Student: The target is a DUF3572 domain-containing protein from Hyphomicrobiales, possibly just one domain of it. Its site combines a largely nonpolar helical surface with a loop near the C-terminus.

Target sequence: MKGPRGMSPEAAEALAIQALSFLAEDSERLTRFFSVTGLDPAGIREASTAPGFLAGVLAYIASDEALATEFIAAASCSPDDIFRAHTALGGQPWEREIP

Starting nanobody: QVQLVESGGGLVQAGDSLRLSCAASGRGIIIAAMAWFRQAPGKEREFVAAIFLFGGSTYYADSVRGRFTISKDNAKNTVNLRMNSLKSEDTAIYYCAASRSADVSRYSSPELYDYWGQGTQVTVSS

Predicted structure:
Amino acid sequence: MKGPRGMSPEAAEALAIQALSFLAEDSERLTRFFSVTGLDPAGIREASTAPGFLAGVLAYIASDEALATEFIAAASCSPDDIFRAHTALGGQPWEREIP
Amino acid sequence: QVQLVESGGGLVQAGDSLRLSCAASGRGIIIAAMAWFRQAPGKEREFVAAIFLFGGSTYYADSVRGRFTISKDNAKNTVNLRMNSLKSEDTAIYYCAASRSADVSRYSSPELYDYWGQGTQVTVSS
């Protein structure tokens, strides 16, 4: 179900920050995050201030079904919440055009 | 379901520039990477360029590095390939591809990409 209501920018940011914390709480998750995304750990503070960083964190979690399932459980959210938050943060271009 | 439609192909002369665009449509799917591949007659499909959403990392085949630039236009919902200094060996059908995977180590593997466009012809004459 693609709800007609969008998520507020504030709620979307909060969920994305929860996602980042979720990755950081487990050393194996965090190591895999850097390995898969190619993001340099030494540059993460600078990267975190860039436009689209938080949307990117949500996209990373969504890219791995098992990881997404764990995050949904940990954050007590739904798969749709990840999608809505990503959209609210200026994410995926395909979500704006419906054939 | 995601649909990818390429445009911008055509016949140009060596040394010319050309810009390909890939328009994406669909719902409920987060795309983590997009790429261009190309296939010349009688050859295998080969990687050209990729861009990953997280961090904006870009990757290029050695044969196009310095001449081609991949970019994403979030406002227009497109991924673009600007091709400068075109050569006859750039003649091929160019395919847009998209992946839900954020795995940058596999950027050049066609198997990473879940969705493919129909392709657009680029012909470079001398």

How should I read the substitutions?

Tutor: Nothing here is measured; all structures and effects on binding are a model's predictions. Numbering runs sequentially along each chain, without an antibody scheme. Each step modifies the template, meaning the best design so far, and is compared with it.

Student: What are M34G, F54A and R100L together likely to do to binding?

Tutor: Likely diminish it greatly. The binder's F54, in CDR2, nestles among target F33, T37, L39, F53, G56 and V57, whereas its M34 and R100 only graze target W94 and S63, respectively. The variant has no reliable pose. Alanine probably leaves that hydrophobic patch uncovered, though the other substitutions may contribute.

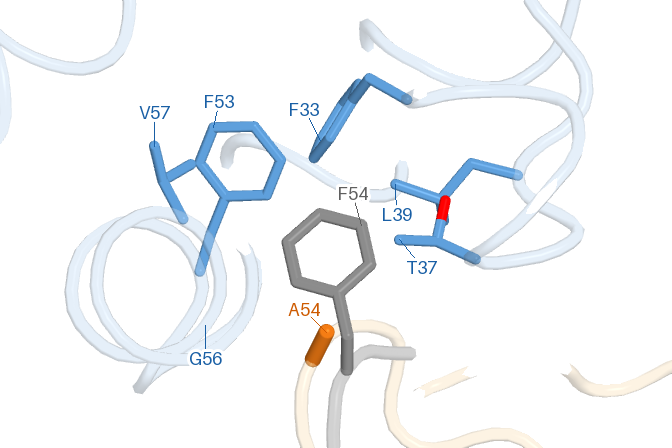
F54A beside target F33, T37, L39, F53, G56 and V57, with the old side chain gray, the new one orange and target residues blue. Only one of the repeated predictions is pictured each time, with dashes for its possible hydrogen bonds; a bond that most other predictions lack is treated as absent in the text.

Student: Does the G28D, L53A, R100I variant lose or gain affinity?

Tutor: It loses predicted affinity. All three binder positions start at the fringe: G28 by target F83, L53 by target A59, H86 and Q92, and R100 by target S63. The variant cannot be placed with confidence, and such light contacts identify no culprit.

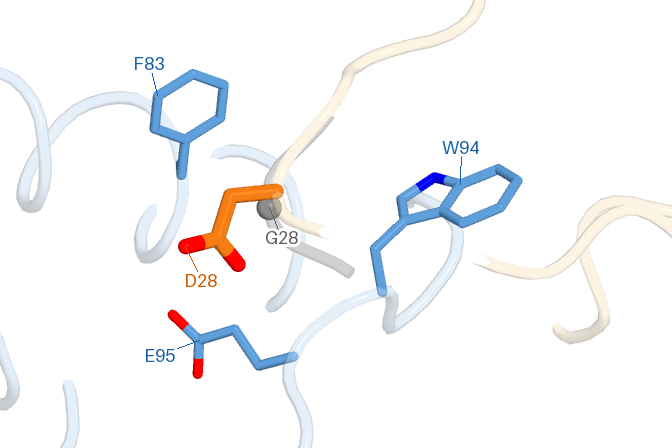
G28D with target F83, W94 and E95.

Student: In what direction, if any, would R100Y alone move binding?

Tutor: Downward, by prediction. This CDR3 arginine only brushes target S63, yet with tyrosine no dependable pose emerges. Its charge or its influence on the loop may matter, but the contact itself doesn't explain the loss.

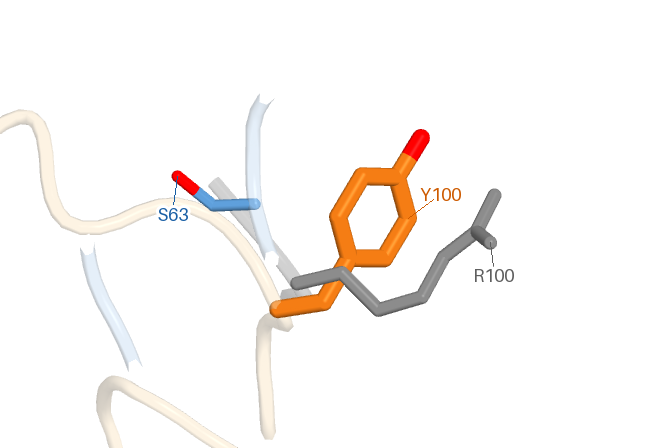
R100Y near target S63.

Student: Evaluate the effect of G26S on affinity.

Tutor: No discernible effect is predicted. In CDR1, glycine skims target W94 and E95, while serine rests against W94 and adds a backbone hydrogen bond to it. An extra contact need not improve a design, and this one isn't kept.

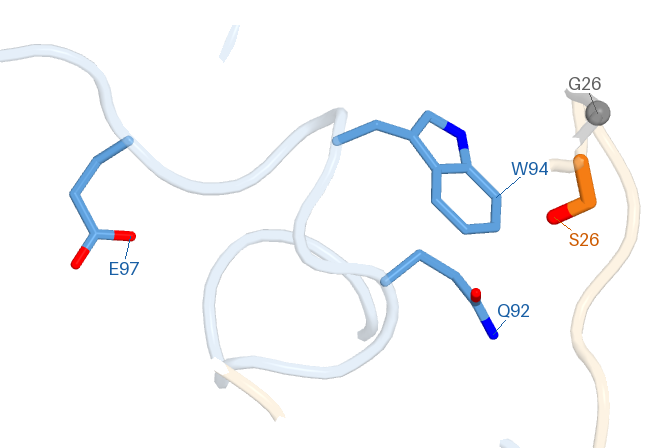
G26S with target Q92, W94 and E97.

Student: What's G28A likely to do to binding?

Tutor: Likely diminish it. The binder's G28 hardly reaches target F83, but adding a methyl group leaves the pose uncertain. Glycine permits unusual backbone shapes, though nothing in the contacts establishes that as the cause.

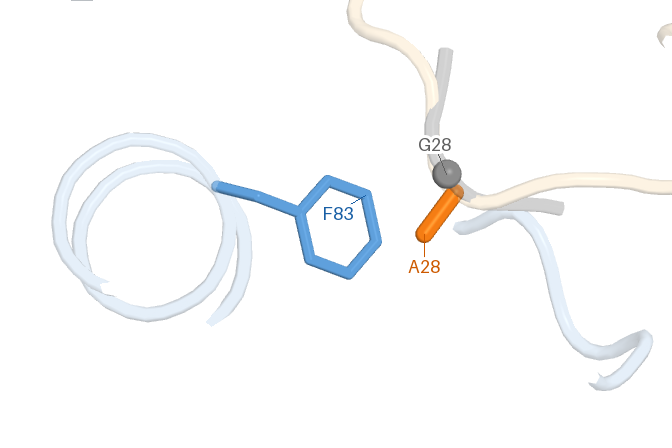
G28A beside target F83.

Student: Do G28L, L53I and V104T bring a loss or a gain?

Tutor: Neither, as modelled, so the starting design remains the template. The binder's L28 now lies against target F83 and E95, and its I53 against target G56 and A59, replacing glancing contacts. In CDR3, T104 keeps valine's backbone hydrogen bond with target V36 but loses its packing against T37. Gains and losses may cancel. Evidently position 28 doesn't always require glycine.

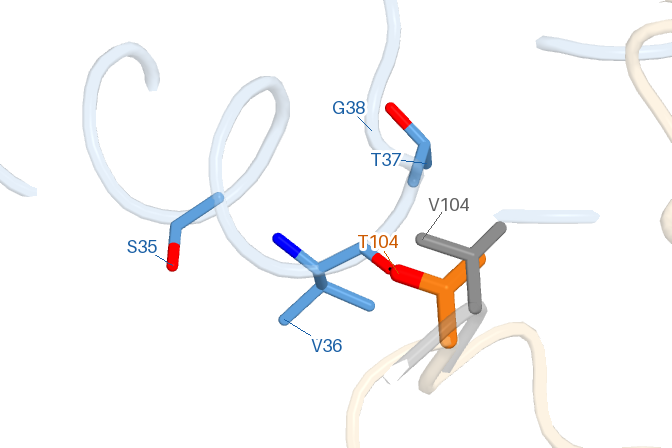
V104T with target S35, V36, T37 and G38.

Student: Which way, if any, would G26S with D103M move binding?

Tutor: Downward, in the prediction. The template's D103, in CDR3, leans on target V36, and the variant has no trustworthy pose. Since G26S alone is neutral, suspicion falls on D103M. A short, charged side chain may suit this loop, even beside a nonpolar partner.

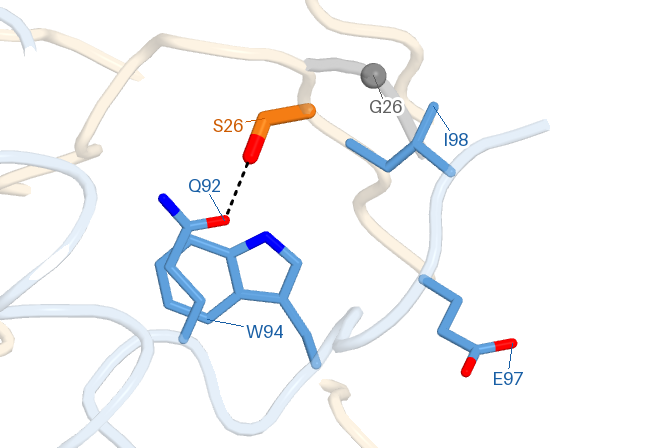
G26S with target Q92, W94, E97 and I98.

Student: Evaluate the effect of A32N, F54L and S101G together.

Tutor: Predicted affinity increases, and this becomes the template. In CDR1, A32 has no lasting contact, whereas N32 sits against target A59 and hydrogen-bonds to its backbone. The binder's L54 still covers target F33, T37, L39, F53 and G56, giving up V57. Its position 101 grazes target S63 either way. The new hydrogen bond is a plausible cause, but no substitution is isolated.

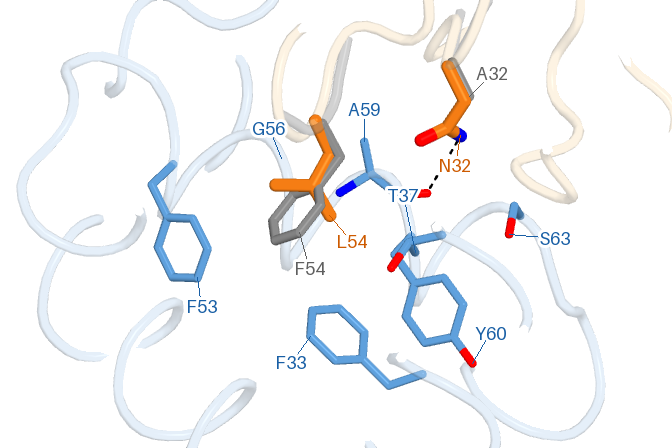
F54L and A32N with target F33, T37, F53, G56, A59, Y60 and S63.

Student: What are G28S, I30P and N32V likely to do?

Tutor: Likely diminish binding sharply. In the template's CDR1, I30 fits against target A59, F83 and H86, and N32 bonds to the backbone of A59. No convincing pose remains. Proline restricts the loop and valine's side chain cannot hydrogen-bond, so both contacts may suffer, while the role of G28S is unclear.

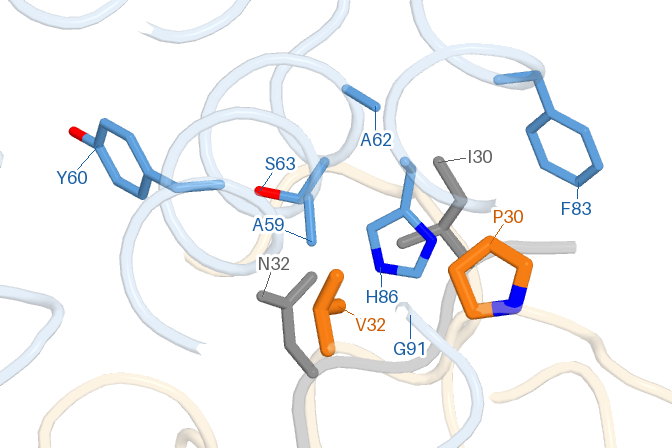
I30P and N32V with target A59, Y60, A62, S63, F83 and H86.

Student: Does the I30Y, G55F variant lose or gain affinity?

Tutor: It loses a great deal of computed affinity, and the pose changes. The binder's position 30 leaves target A59, F83 and H86 for R96. Its position 55, previously just skimming target L39, now covers F33, T37, L39, F53 and G56, the patch held by the template's L54. Two added aromatic rings may be too bulky for the original arrangement.

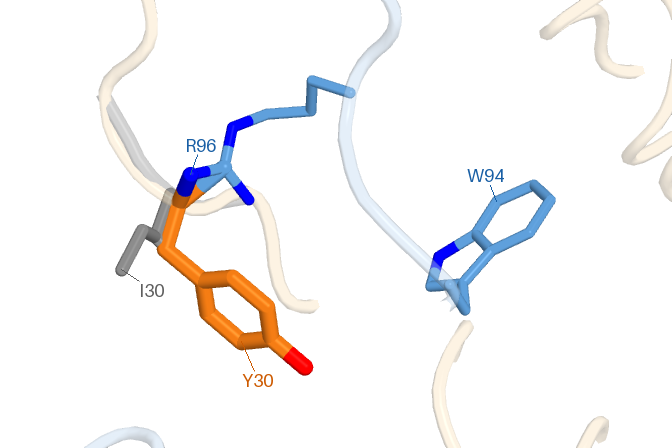
I30Y with target W94 and R96, the old binder laid onto the new pose.

Student: In what direction, if any, would I29F, I30K and N32L move binding?

Tutor: Far downward, by prediction, with no settled pose. The binder's I29 only brushes target F83 and Q92. Lysine would bring a charge to the mostly nonpolar spot around target A59 and F83, and leucine removes the amide at binder position 32. Either could hurt, as could the larger ring at 29.

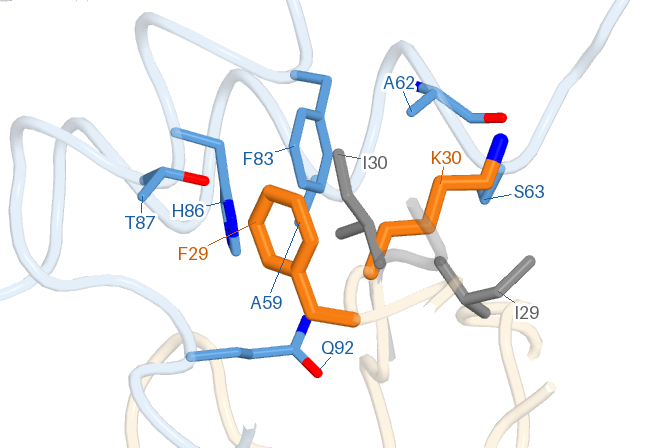
I30K and I29F laid onto the earlier pose, with target A59, F83, H86, T87 and Q92.

Student: Evaluate the effect of R27N with G55A.

Tutor: Modelled affinity increases, and both join the template. Two marginal contacts become closer: N27 in CDR1 settles against target E95, and A55 in CDR2 against target L39. A methyl group may extend the hydrophobic contact without crowding it, though the credit can't be divided. The original arginine scarcely touches E95, despite their opposite charges.

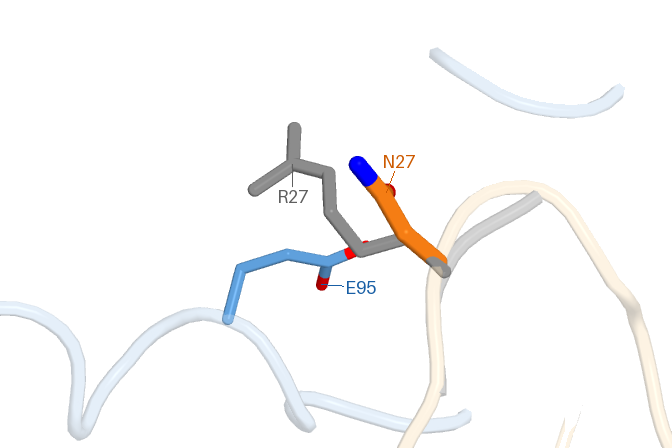
R27N beside target E95.

Student: What are I30L, L54A and R100F likely to do to binding?

Tutor: Likely diminish it severely. They alter the binder's contacts around target F83 and F33, plus a faint one with S63, and the pose becomes unreliable. Alanine at 54 and an aromatic at 100 both echo earlier losses, so this step cannot show whether leucine is acceptable at 30.

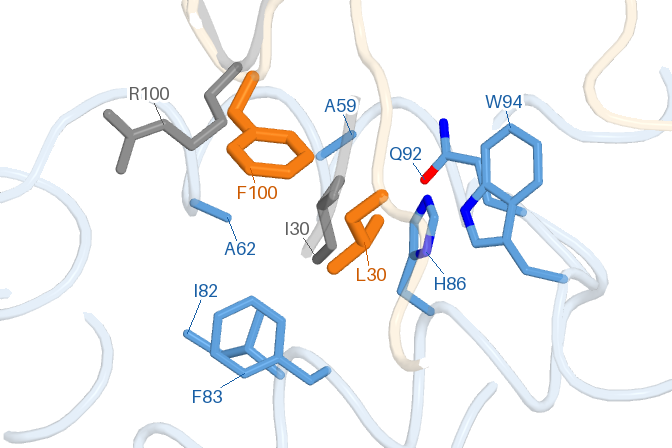
I30L and R100F laid onto the earlier pose, with target A59, A62, I82, F83 and H86.

Student: Do I31D, A102E and D103G lose or gain affinity against the template?

Tutor: They are predicted to lose heavily. The template's I31 lightly touches target Q92, its A102 skirts target V36, T37, Y60 and S63, and its D103 rests on V36. The variant has no clear placement. The new carboxylates may be costly to shield from water, and glycine removes the side chain at 103.

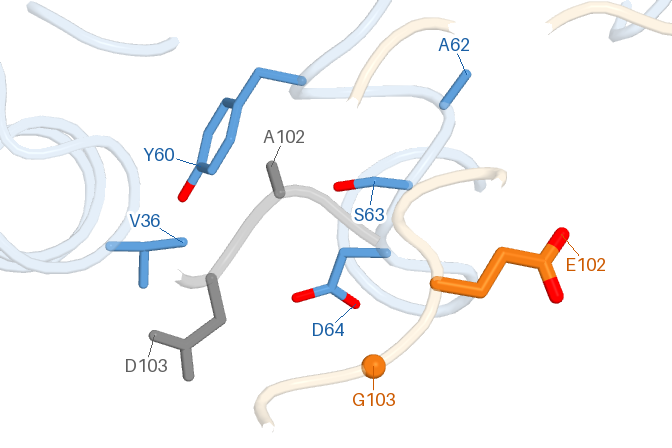
A102E and D103G laid onto the earlier pose, with target V36, Y60, A62, S63 and D64.

Student: Which way, if any, would N32L with G101S move binding?

Tutor: Steeply downward, as computed, and no credible pose results. G101S restores the starting serine at a position that merely grazes target S63. N32L removes the side chain able to hydrogen-bond with the backbone of target A59. That looks the likelier cause, although glycine could also help shape CDR3.

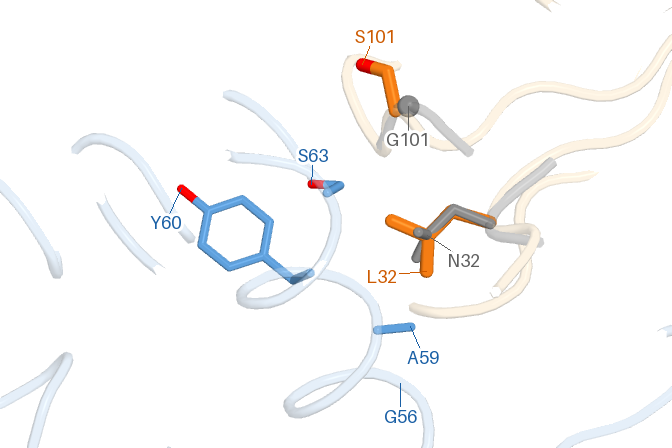
N32L and G101S with target G56, A59, Y60 and S63.

Student: Evaluate the effect of I30P, N32L and L54I.

Tutor: Expected affinity decreases greatly. The binder's contacts around target F83, A59 and F33 are all altered at once, and its placement becomes doubtful. Isoleucine is as hydrophobic as leucine but branches nearer the backbone. Whether that matters is hidden by its companions, both seen in earlier large losses.

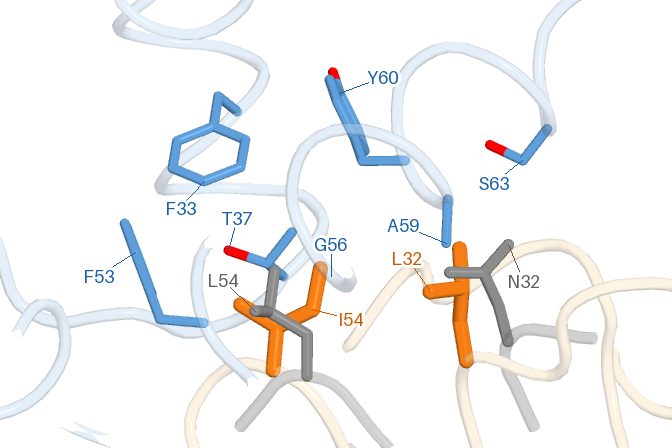
L54I and N32L with target F33, T37, F53, G56, A59, Y60 and S63.

Student: What's L112F likely to do to binding?

Tutor: Likely enhance it, and it enters the template. Neither side chain at this CDR3 position keeps contact with the target, but elsewhere the binder's framework K72 now meets target P93. Phenylalanine may support the loop or subtly adjust the binder's orientation. Direct contacts don't explain the gain.

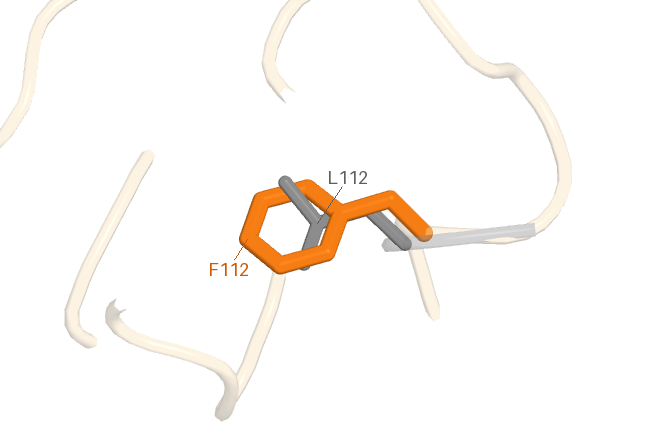
L112F, with no target residue close enough to be drawn.

Student: Does the G26L, D103Y variant lose or gain affinity?

Tutor: It loses much of its predicted affinity. The template's G26 lies at the edge of target W94, E95 and R96, while its D103 presses against target V36. Both positions gain considerable bulk, and no secure pose is found. This fits the earlier doubt about replacing D103, but G26L may share the blame.

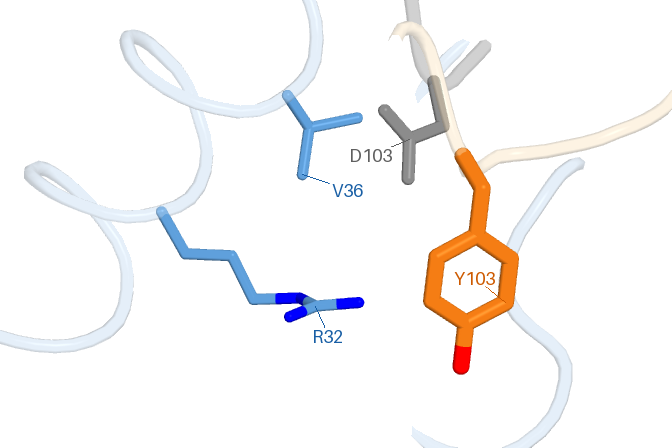
D103Y laid onto the earlier pose, with target R32 and V36.

Student: In what direction, if any, would I30V, N32Y and D103E move binding?

Tutor: Far downward, the model suggests, with the pose unresolved. Valine shortens the side chain facing target F83 and H86, tyrosine puts a large ring where an amide meets target A59, and glutamate lengthens the acid beside target V36. Tyrosine is the most drastic change, but any of them could contribute.

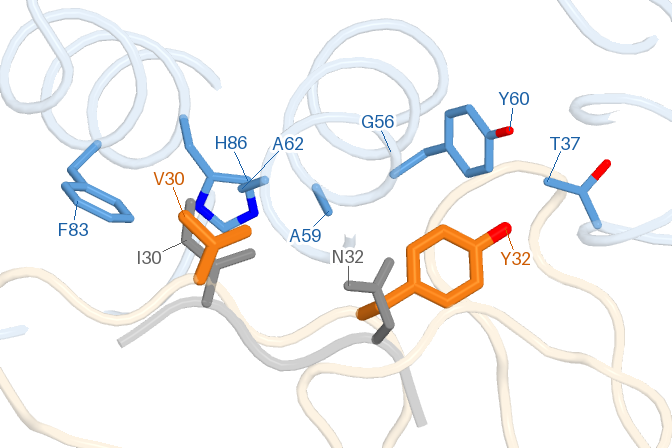
I30V and N32Y with target T37, G56, A59, Y60, A62, F83 and H86.

Student: Which design comes out best overall?

Tutor: The template carrying R27N, A32N, F54L, G55A, S101G and L112F. It is predicted to be far better than the start, and its interface is modelled with confidence.

Final sequence: QVQLVESGGGLVQAGDSLRLSCAASGNGIIINAMAWFRQAPGKEREFVAAIFLLAGSTYYADSVRGRFTISKDNAKNTVNLRMNSLKSEDTAIYYCAASRGADVSRYSSPEFYDYWGQGTQVTVSS

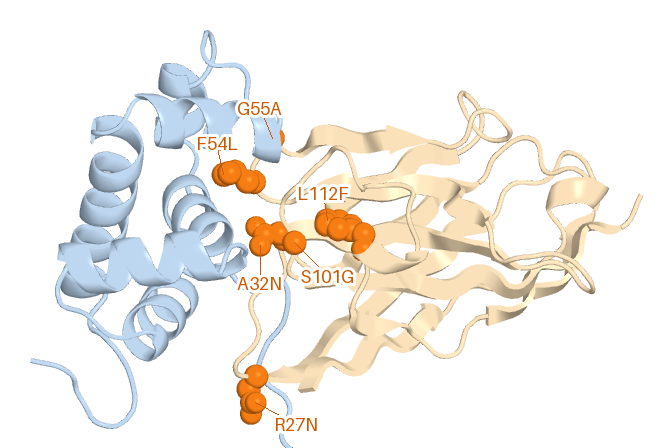
The whole final complex, with the target pale blue, the binder pale orange and side chains that differ from the start as orange spheres.

Student: So what does this target want from a binder?

Tutor: The predictions favor two hydrophobic anchors: isoleucine at binder position 30 against target A59, F83 and H86, and leucine or phenylalanine at 54 on the patch around target F33, L39 and F53. They also favor asparagine at 32, bonding to the backbone of target A59, a small alanine at 55 beside target L39, and asparagine at 27 by target E95, although each arrives with other substitutions. Phenylalanine at 112 helps as a single change, apparently indirectly.

In CDR3, D103 and V104 hold target V36 and T37, partly through a backbone hydrogen bond. The target's Q92 to W94 stretch is met by the binder's I29 and I31 and its framework A24, K72 and N77.

The predictions disfavor R100Y and G28A individually. From combined substitutions, they also caution against shrinking 54 to alanine, replacing I30 or D103, putting bulky hydrophobic residues at 32 or 55, and adding acids at 31 and 102.